Designing an antibody against a BON domain protein

The target is a BON domain-containing protein from Pirellulaceae, or possibly one domain of it: MIDTLEPQSSMQARNRLHESPITELRDLEIVEDGECLCISGRVRSFYHKQLAQETVRQTAPGWTVVNRVAVD

The starting binder is an antibody Fv with two chains, VH and VL: VH: EVQLQESGPGLVKPSETLSLTCTVSGDSISTALLNWIRQPPGRALEWMGYIDSEGNTVYSLSLRSRITISRDTSKNQYSLRLSSVTAADTAMYYCALVRLVPPIKMYWGQGTTVTVSS VL: DIVLTQSPSSLSASVGDRVTITCRASESISYKGTNFLHWFQQKPGKAPKLLIYLASRLASGVPSRFSGSGSGTDFTLTISSLQPEDFATYYCQQALDDPLTFGQGTKLEIK

This is the structural model for those sequences.
Amino acid sequence: MIDTLEPQSSMQARNRLHESPITELRDLEIVEDGECLCISGRVRSFYHKQLAQETVRQTAPGWTVVNRVAVD
Amino acid sequence: EVQLQESGPGLVKPSETLSLTCTVSGDSISTALLNWIRQPPGRALEWMGYIDSEGNTVYSLSLRSRITISRDTSKNQYSLRLSSVTAADTAMYYCALVRLVPPIKMYWGQGTTVTVSS
Amino acid sequence: DIVLTQSPSSLSASVGDRVTITCRASESISYKGTNFLHWFQQKPGKAPKLLIYLASRLASGVPSRFSGSGSGTDFTLTISSLQPEDFATYYCQQALDDPLTFGQGTKLEIK
């Protein structure tokens, strides 16, 4: 029997990041916090930080996306 | 259809500030990567900087001390200021809106010429 | 800053020719299996147009005679059979690290 306790919205967003043809996004994490999806992790540039945000927004129309990804 | 239009003075005196505005229609600037690129007459493209959807700015090293990019999401506009201009800043200036999720989409303005001359 | 050097700076070719333009980066622009290089076409008096993104992917509406290849520091744009509308200047751009940078351009002229 499959356990369904995991947050569905954050799982969908994480799956889109992990399935992206842009392999850098695979290490990022999504946390559901109220009606917000929070992205965290590290990327090399603000360009890639923006890419992560756009990717998550595609999967979650109507959610507030909070981008806490650090840029090294 | 997404359209970008640069506007501002075509002539700027040396030592003054070059100021341009990009007006965007057909898409929101609040979620996009917003760029300024310039091209001196007969020369290569030069990326000047961008402002991202969170308001973070990144500038080319050569311009960093003189450039400011800002946005006004309520007007769907973003702007370029370049201080202390010289003749070397004479160029065609382009604004460009970028959507990064593949397939990557880029929308460019037609460009506006700025001449720095006394 | 990552410097991109294009070769050649200019070339002359005839309609129907196969053309190859190269872009070399001062350090690798490959990261976790992705090549962060884009190619642009610019005709005189016009804004640039995206041709190839991520080294090898065709942008929307770009004819299949354009192709891109390469990895690491060495990248190639190929036009398999030149058409009259392909005479333009071509630029590479890296998007791995801030600040973004362009190559110096390659001007393709009619022979």
């Amino acid at each position: 029997m499959i356990d369904t306790l995991e947050p569905q919205s954050s799982m969908q967003a994480r799956n889109r990041l992990h399935e992206s043809p842009i392999t850098e996004l695979r290490d990022l994490e999504i946390v559901e916090d109220g009606e917000c999806l929070c992205i965290s992790g590290r990327v090399r540039s603000f360009y890639h930080k923006q890419l992560a945000q756009e990717t998550v927004r595609q999967t979650a129309p109507g959610w507030t996306v909070v981008n806490r990804v650090a840029v090294d | 259809e997404v359209q970008l239009q640069e506007s501002g003075p075509g002539l700027v005196k040396p030592s003054e500030t070059l100021s341009l505005t990009c007006t965007v229609s057909g898409d929101s600037i609040s979620t996009a990567l917003l760029n300024w690129i310039r091209q001196p007459p007969g020369r290569a493209l030069e990326w000047m900087g961008y402002i991202d959807s969170e308001g973070n700015t990144v500038y080319s090293l050569s311009l960093r001390s003189r450039i400011t990019i800002s946005r006004d999401t309520s007007k769907n506009q973003y702007s370029l200021r370049l201080s202390s201009v010289t003749a070397a800043d004479t160029a065609m200036y382009y604004c460009a809106l970028v959507r990064l999720v593949p397939p990557i989409k880029m929308y460019w303005g037609q460009g506006t010429t700025v001449t720095v001359s006394s | 800053d990552i410097v991109l050097t294009q070769s050649p700076s200019s070339l002359s070719a005839s309609v129907g020719d196969r053309v190859t333009i190269t872009c070399r980066a001062s350090e690798s622009i490959s990261y976790k299996g992705t090549n962060f290089l884009h190619w642009f076409q610019q005709k005189p008096g016009k804004a640039p147009k995206l041709l190839i993104y991520l080294a090898s992917r065709l942008a929307s509406g770009v004819p299949s005679r354009f192709s891109g290849s390469g990895s690491g520091t060495d990248f190639t744009l190929t036009i398999s059979s030149l058409q009259p509308e392909d005479f333009a200047t071509y630029y590479c751009q890296q998007a791995l690290d801030d600040p973004l940078t362009f190559g110096q351009g390659t001007k393709l002229e009619i022979k």

The site is mostly helical. Phe46, Tyr47 and His48 of the target offer aromatic rings, with Arg44 just before them and the polar Gln50, Gln53 and Glu54 further along. A second patch runs from Pro21 to Asp27. Numbering is sequential along each chain rather than by an antibody scheme. Binder residues always carry VH or VL, and unlabelled residues belong to the target.

All structures and binding outcomes here come from computation, and none has been measured. Each variant is built on the best design so far, the incumbent, and compared with it.

What does VL Leu96Val do in the third light-chain loop?

Result: a predicted gain, and the variant becomes the incumbent. Valine rests against Arg44 as leucine does. Elsewhere, VH Pro102 picks up Pro21, VL Thr34 picks up Ile22, and VL Lys32 shifts its packing from Thr23 to Glu24. The shorter side chain may let the surrounding loops settle more snugly.

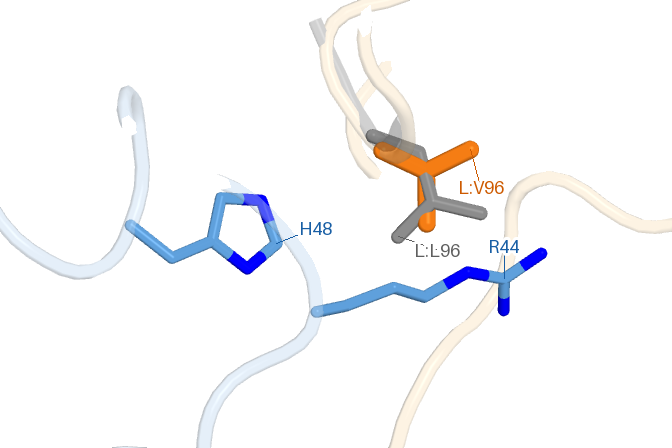
VL Leu96Val beside Arg44 and His48, with the old side chain gray, the new one orange and target residues blue. Each close-up shows one of several predicted models, with close polar atoms joined by dashes; the text counts only contacts that most of the models share.

What happens next door with VL Ala95Pro?

Result: a large predicted loss. The alanine touches Tyr47 and hydrogen-bonds to His48 through its backbone. Proline restricts backbone shape and might disturb this arrangement, but the variant cannot be placed reliably on the target, so its contacts are unknown.

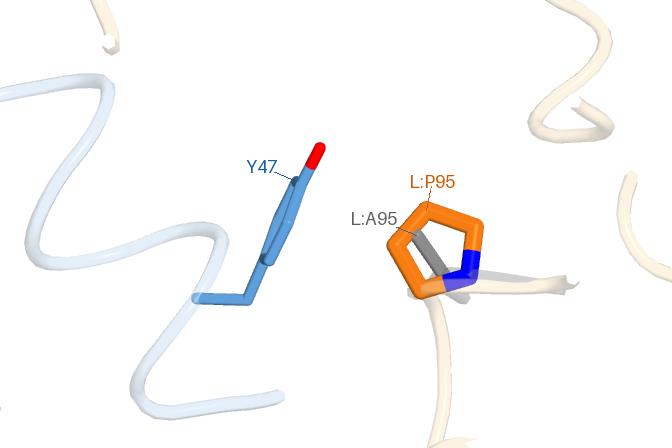
VL Ala95Pro near Tyr47, with the variant laid onto the earlier design's pose.

How do VH Asn56Leu, VH Leu100Phe and VL Val96Leu fare together?

Result: the predicted loss is large. In the incumbent, VH Asn56 lies against Phe46, VH Leu100 nestles among Tyr47, Gln50, Leu51 and Glu54, and VL Val96 meets Arg44. No dependable pose emerges for the variant, and no single swap can take the blame.

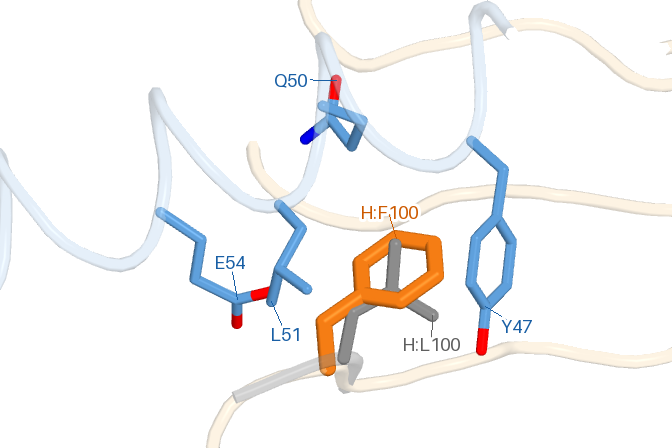
VH Leu100Phe among Tyr47, Gln50, Leu51 and Glu54.

What about VH Tyr50Arg, in the second heavy-chain loop?

Result: a predicted loss. Tyrosine lies against Phe46 and Tyr47 and hydrogen-bonds to the Tyr47 backbone. With arginine, the binder adopts a different pose, in which the new residue forms a salt bridge with Glu6. A flexible, charged side chain seems a poor substitute for a ring beside this aromatic pair.

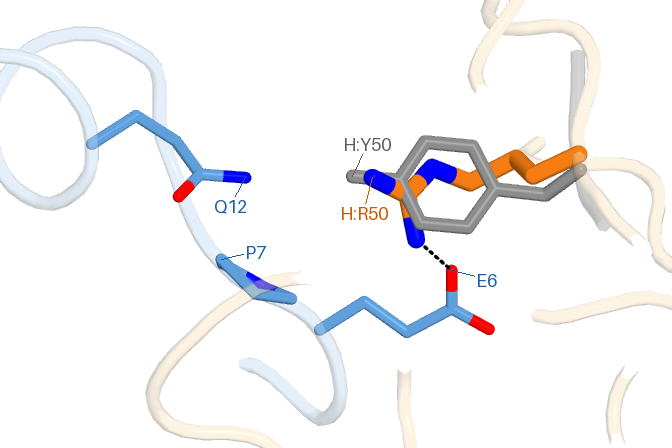
VH Tyr50Arg with Glu6, Pro7 and Gln12, the old binder laid onto the new pose.

How does the third heavy-chain loop respond to VH Val101Ala?

Result: this brings a predicted gain and is carried forward. Alanine keeps the packing and backbone hydrogen bond with Glu54 but gives up Thr55. VH Pro102 gains a backbone bond to Gln58, VL Thr34 bonds to the Pro21 backbone, and VL Phe36 reaches Leu51. In exchange, VH Val58 loosens from Phe46, and VL Asp98 from Ser45 and Phe46. Less bulk may allow a better overall seating.

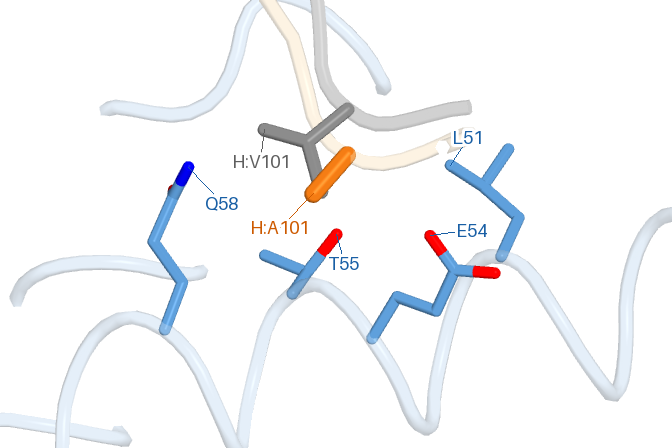
VH Val101Ala with Leu51, Glu54, Thr55 and Gln58.

What comes of combining VH Ala101Val, VL Ala95Val and VL Val96Leu?

Result: a large predicted loss. Two of these swaps undo the accepted changes. VH Val101 reaches Thr55 and Gln58, but the backbone bond from VH Pro102 to Gln58 disappears, as do those that VL Val96 makes to Arg44 and His48 in the incumbent. VL Val95 keeps alanine's contacts, and its own effect cannot be separated from the reversions.

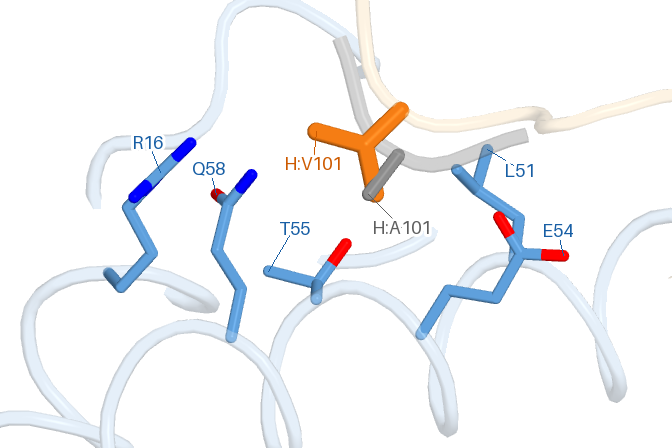
VH Ala101Val with Arg16, Leu51, Glu54, Thr55 and Gln58.

Where do VH Leu33Asn, VH Ser53Leu and VL Phe36Ser lead?

Result: to a large predicted loss, with no trustworthy pose. Two hydrophobic residues turn polar: VH Leu33, which touches Tyr47 and Gln50, and VL Phe36, which covers Ile22, His48 and Leu51. Meanwhile VH Ser53 loses the hydroxyl that bonds to Gln50 and Gln53. Any of these changes could contribute.

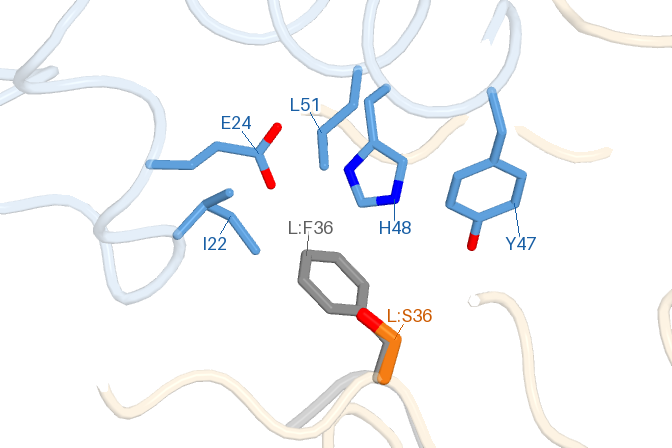
VL Phe36Ser laid onto the earlier design's pose, with Ile22, Glu24, Tyr47, His48 and Leu51.

How does VL Ala95Pro behave now that the incumbent carries VH Ala101?

Result: the predicted loss is again large. This time there is a pose to inspect. Proline still touches Tyr47 but lacks the backbone bond to His48, and both VH Leu33 and VH Tyr50 lose their packing against Tyr47. Although new contacts appear elsewhere, the rigid ring seems to upset the fit at the centre of the site.

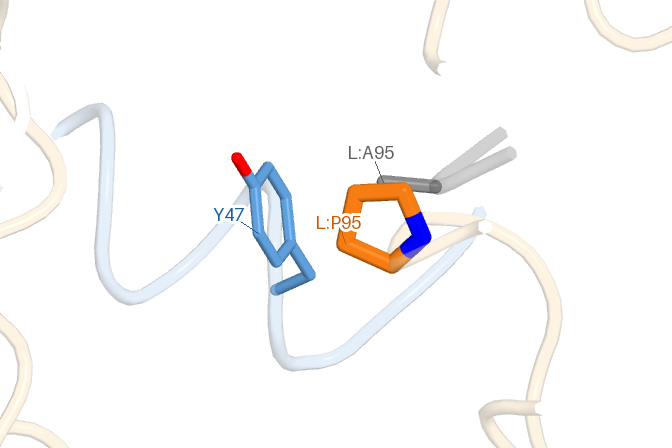
VL Ala95Pro beside Tyr47.

What is the joint effect of VH Asp52His, VH Pro102Asn and VL Phe36Leu?

Result: a large predicted loss. Histidine presses against Phe46 and Gln50, which aspartate only grazes. However, VH Asn102 loses proline's contacts with Pro21 and Ile22 and its bond to Gln58, while VL Leu36 keeps His48 but drops Ile22 and Leu51. The third heavy-chain loop also loosens from Glu54. Reduced hydrophobic coverage is a plausible cause, though the swaps are not separated.

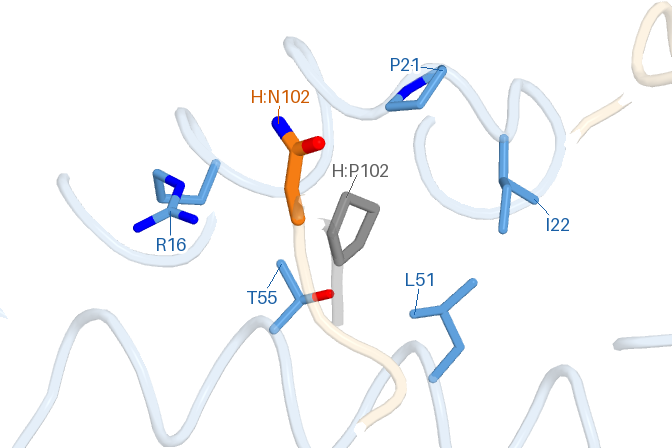
VH Pro102Asn with Arg16, Pro21, Ile22, Leu51 and Thr55.

What does a small polar side chain do, in VH Tyr50Asn?

Result: the swap gives a predicted loss. Asparagine makes no lasting contact with the target, so tyrosine's ring packing and its bond to the Tyr47 backbone both go. VH Val58 regains Phe46, apparently without making up the difference.

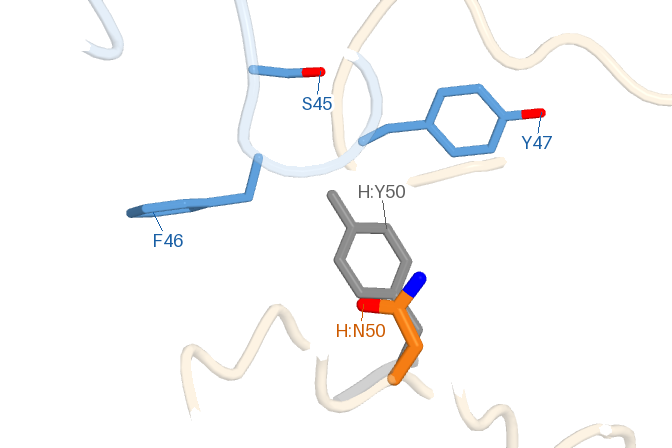
VH Tyr50Asn with Ser45, Phe46 and Tyr47.

How does VH Leu100Phe fare alone?

Result: a predicted loss. Phenylalanine touches the same residues as leucine but loses the backbone bond to Glu54. Neighbouring VH Ala101 also lets go of Glu54, and VH Pro102 leaves Pro21. The larger ring probably nudges the loop out of position.

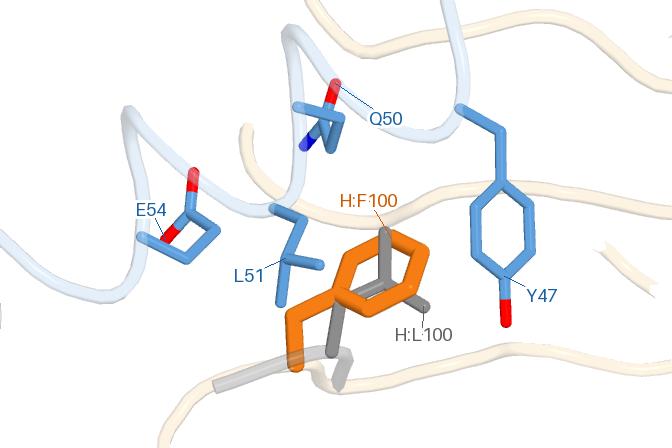
VH Leu100Phe with Tyr47, Gln50, Leu51 and Glu54.

What follows from VL Asp98Val, in the third light-chain loop?

Result: a large loss is predicted. The aspartate only brushes Ser45 and Phe46 in the incumbent, yet the variant has no reliable pose. Those light contacts do not explain so large an effect.

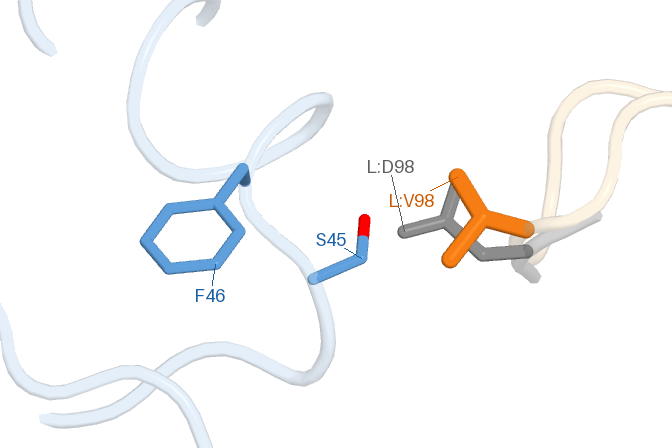
VL Asp98Val near Ser45 and Phe46, laid onto the earlier design's pose.

What do VH Val98Pro, VH Pro102Leu and VL Asp97Gly do as a set?

Result: a predicted gain, and all three enter the incumbent. VH Pro98 skims Tyr47 and Glu54, where valine skims just Glu54. VH Leu102 keeps proline's contacts with Pro21, Ile22 and Gln58, and VL Gly97 gives up a salt bridge to Arg44. VH Thr31 gains contact with target Arg57 and VL Asp98 bonds to the Phe46 backbone again, while other contacts go, including the bond from VH Ala101 to Glu54. Moving a proline and adding a glycine may reshape the loops, but the contacts give no clear explanation and no one swap earns the credit.

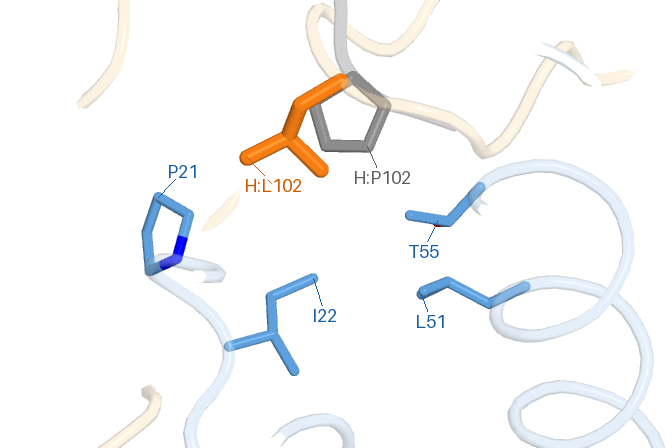
VH Pro102Leu with Pro21, Ile22, Leu51 and Thr55.

What about a branched hydrophobic side chain, with VH Tyr50Ile?

Result: a large predicted loss. Isoleucine keeps Phe46 but neither packs against Tyr47 nor bonds to its backbone. VH Ser53 loses its backbone bond to Gln50, and VH Arg99 gains a salt bridge to Glu54 while coming close to the like-charged target Arg57. Taken with the arginine and asparagine variants, this suggests that the position favors tyrosine's combination of ring and hydroxyl.

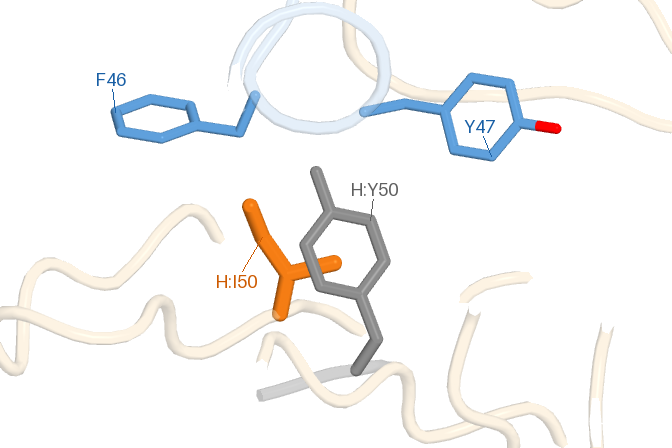
VH Tyr50Ile beside Phe46 and Tyr47.

How does the first heavy-chain loop take VH Leu33Ile?

Result: with a predicted loss. Both isomers touch Tyr47 and Gln50. Across the interface, VL Val96 gains a backbone bond to His48 and VL Asp98 loses its bond to Phe46. That trade does not clearly explain the outcome, though branching nearer the backbone may fit less well.

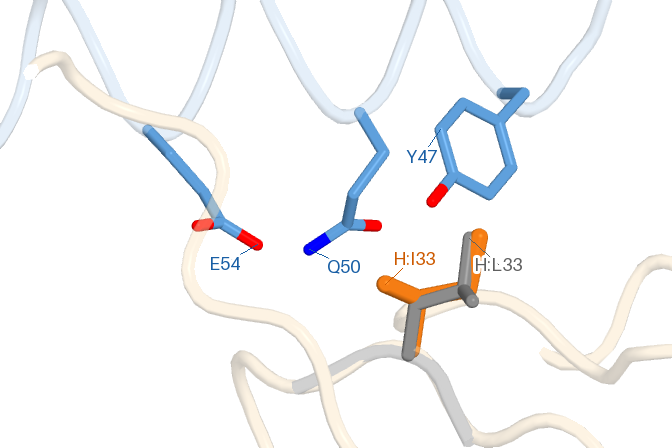
VH Leu33Ile with Tyr47, Gln50 and Glu54.

What does a negative charge do in the same loop, through VH Thr31Asp?

Result: essentially no predicted change, so the incumbent stays. Aspartate keeps threonine's contacts and adds hydrogen bonds to Gln50 and Gln53 and a salt bridge to target Arg57. It also sits near target Glu54, where repulsion may cancel the benefit.

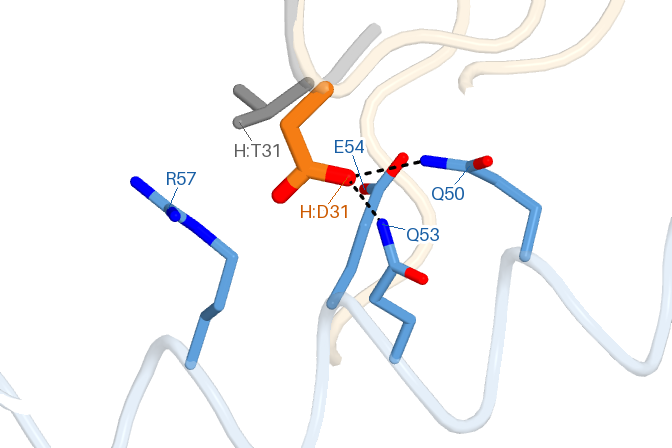
VH Thr31Asp with the target's Gln50, Gln53, Glu54 and Arg57.

What happens in the first light-chain loop with VL Tyr31Leu?

Result: the prediction is about level, and the swap is not kept. Leucine lies against Glu24 and Arg44 as tyrosine does, and VL Thr34 regains a hydrogen bond to Thr23. An aromatic ring appears to be optional here.

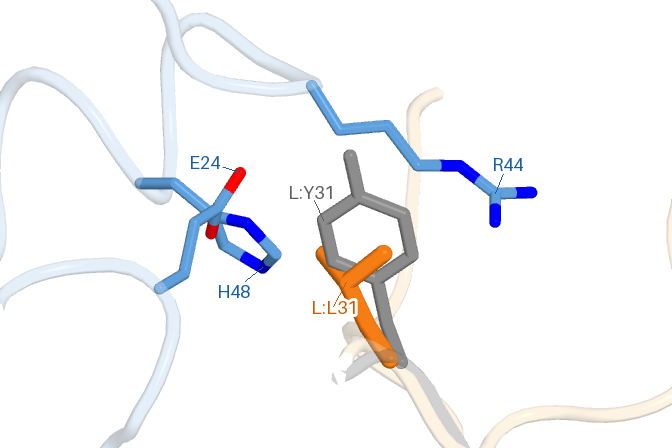
VL Tyr31Leu with Glu24, Arg44 and His48.

The best design overall carries VH Val98Pro, VH Val101Ala, VH Pro102Leu, VL Leu96Val and VL Asp97Gly. It shows a large predicted gain over the start, and its interface is modelled with confidence.

Its sequence is: VH: EVQLQESGPGLVKPSETLSLTCTVSGDSISTALLNWIRQPPGRALEWMGYIDSEGNTVYSLSLRSRITISRDTSKNQYSLRLSSVTAADTAMYYCALPRLALPIKMYWGQGTTVTVSS VL: DIVLTQSPSSLSASVGDRVTITCRASESISYKGTNFLHWFQQKPGKAPKLLIYLASRLASGVPSRFSGSGSGTDFTLTISSLQPEDFATYYCQQAVGDPLTFGQGTKLEIK

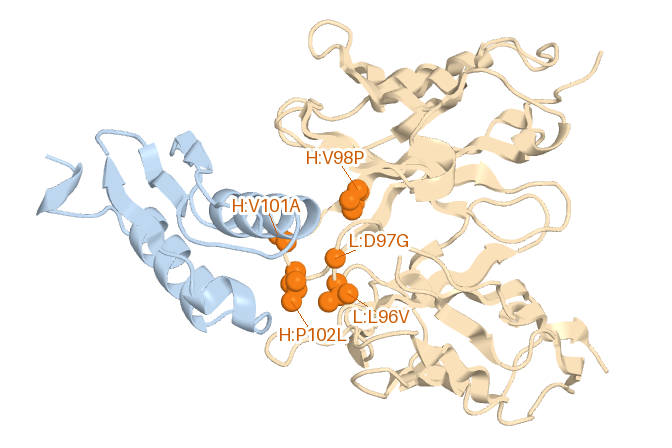
The final complex, with the target pale blue, the binder pale orange and side chains that differ from the start as orange spheres.

So what does this target want from a binder? The predictions favor a close fit around Phe46, Tyr47 and His48. That means a ring and hydroxyl at VH Tyr50, leucine's particular shape at VH Leu33 and VH Leu100, and a small VL Ala95 whose backbone can bond to His48. Around this core, the best design keeps polar VH Ser53 facing Gln50 and Gln53, and hydrophobic VL Phe36 and VH Leu102 over Ile22, although these positions are only varied alongside others.

The predicted gains all come from the third loop of each chain. Smaller side chains are favored at VH Ala101 and VL Val96, while VH Pro98, VH Leu102 and VL Gly97 are supported as a set. The predictions argue against replacing VH Tyr50, enlarging VH Leu100 to phenylalanine, putting proline in place of VL Ala95 or trading VL Asp98 for valine. They also give little reason to chase salt bridges, since the best design does without the one to Arg44, and adding one to target Arg57 leaves predicted binding about the same.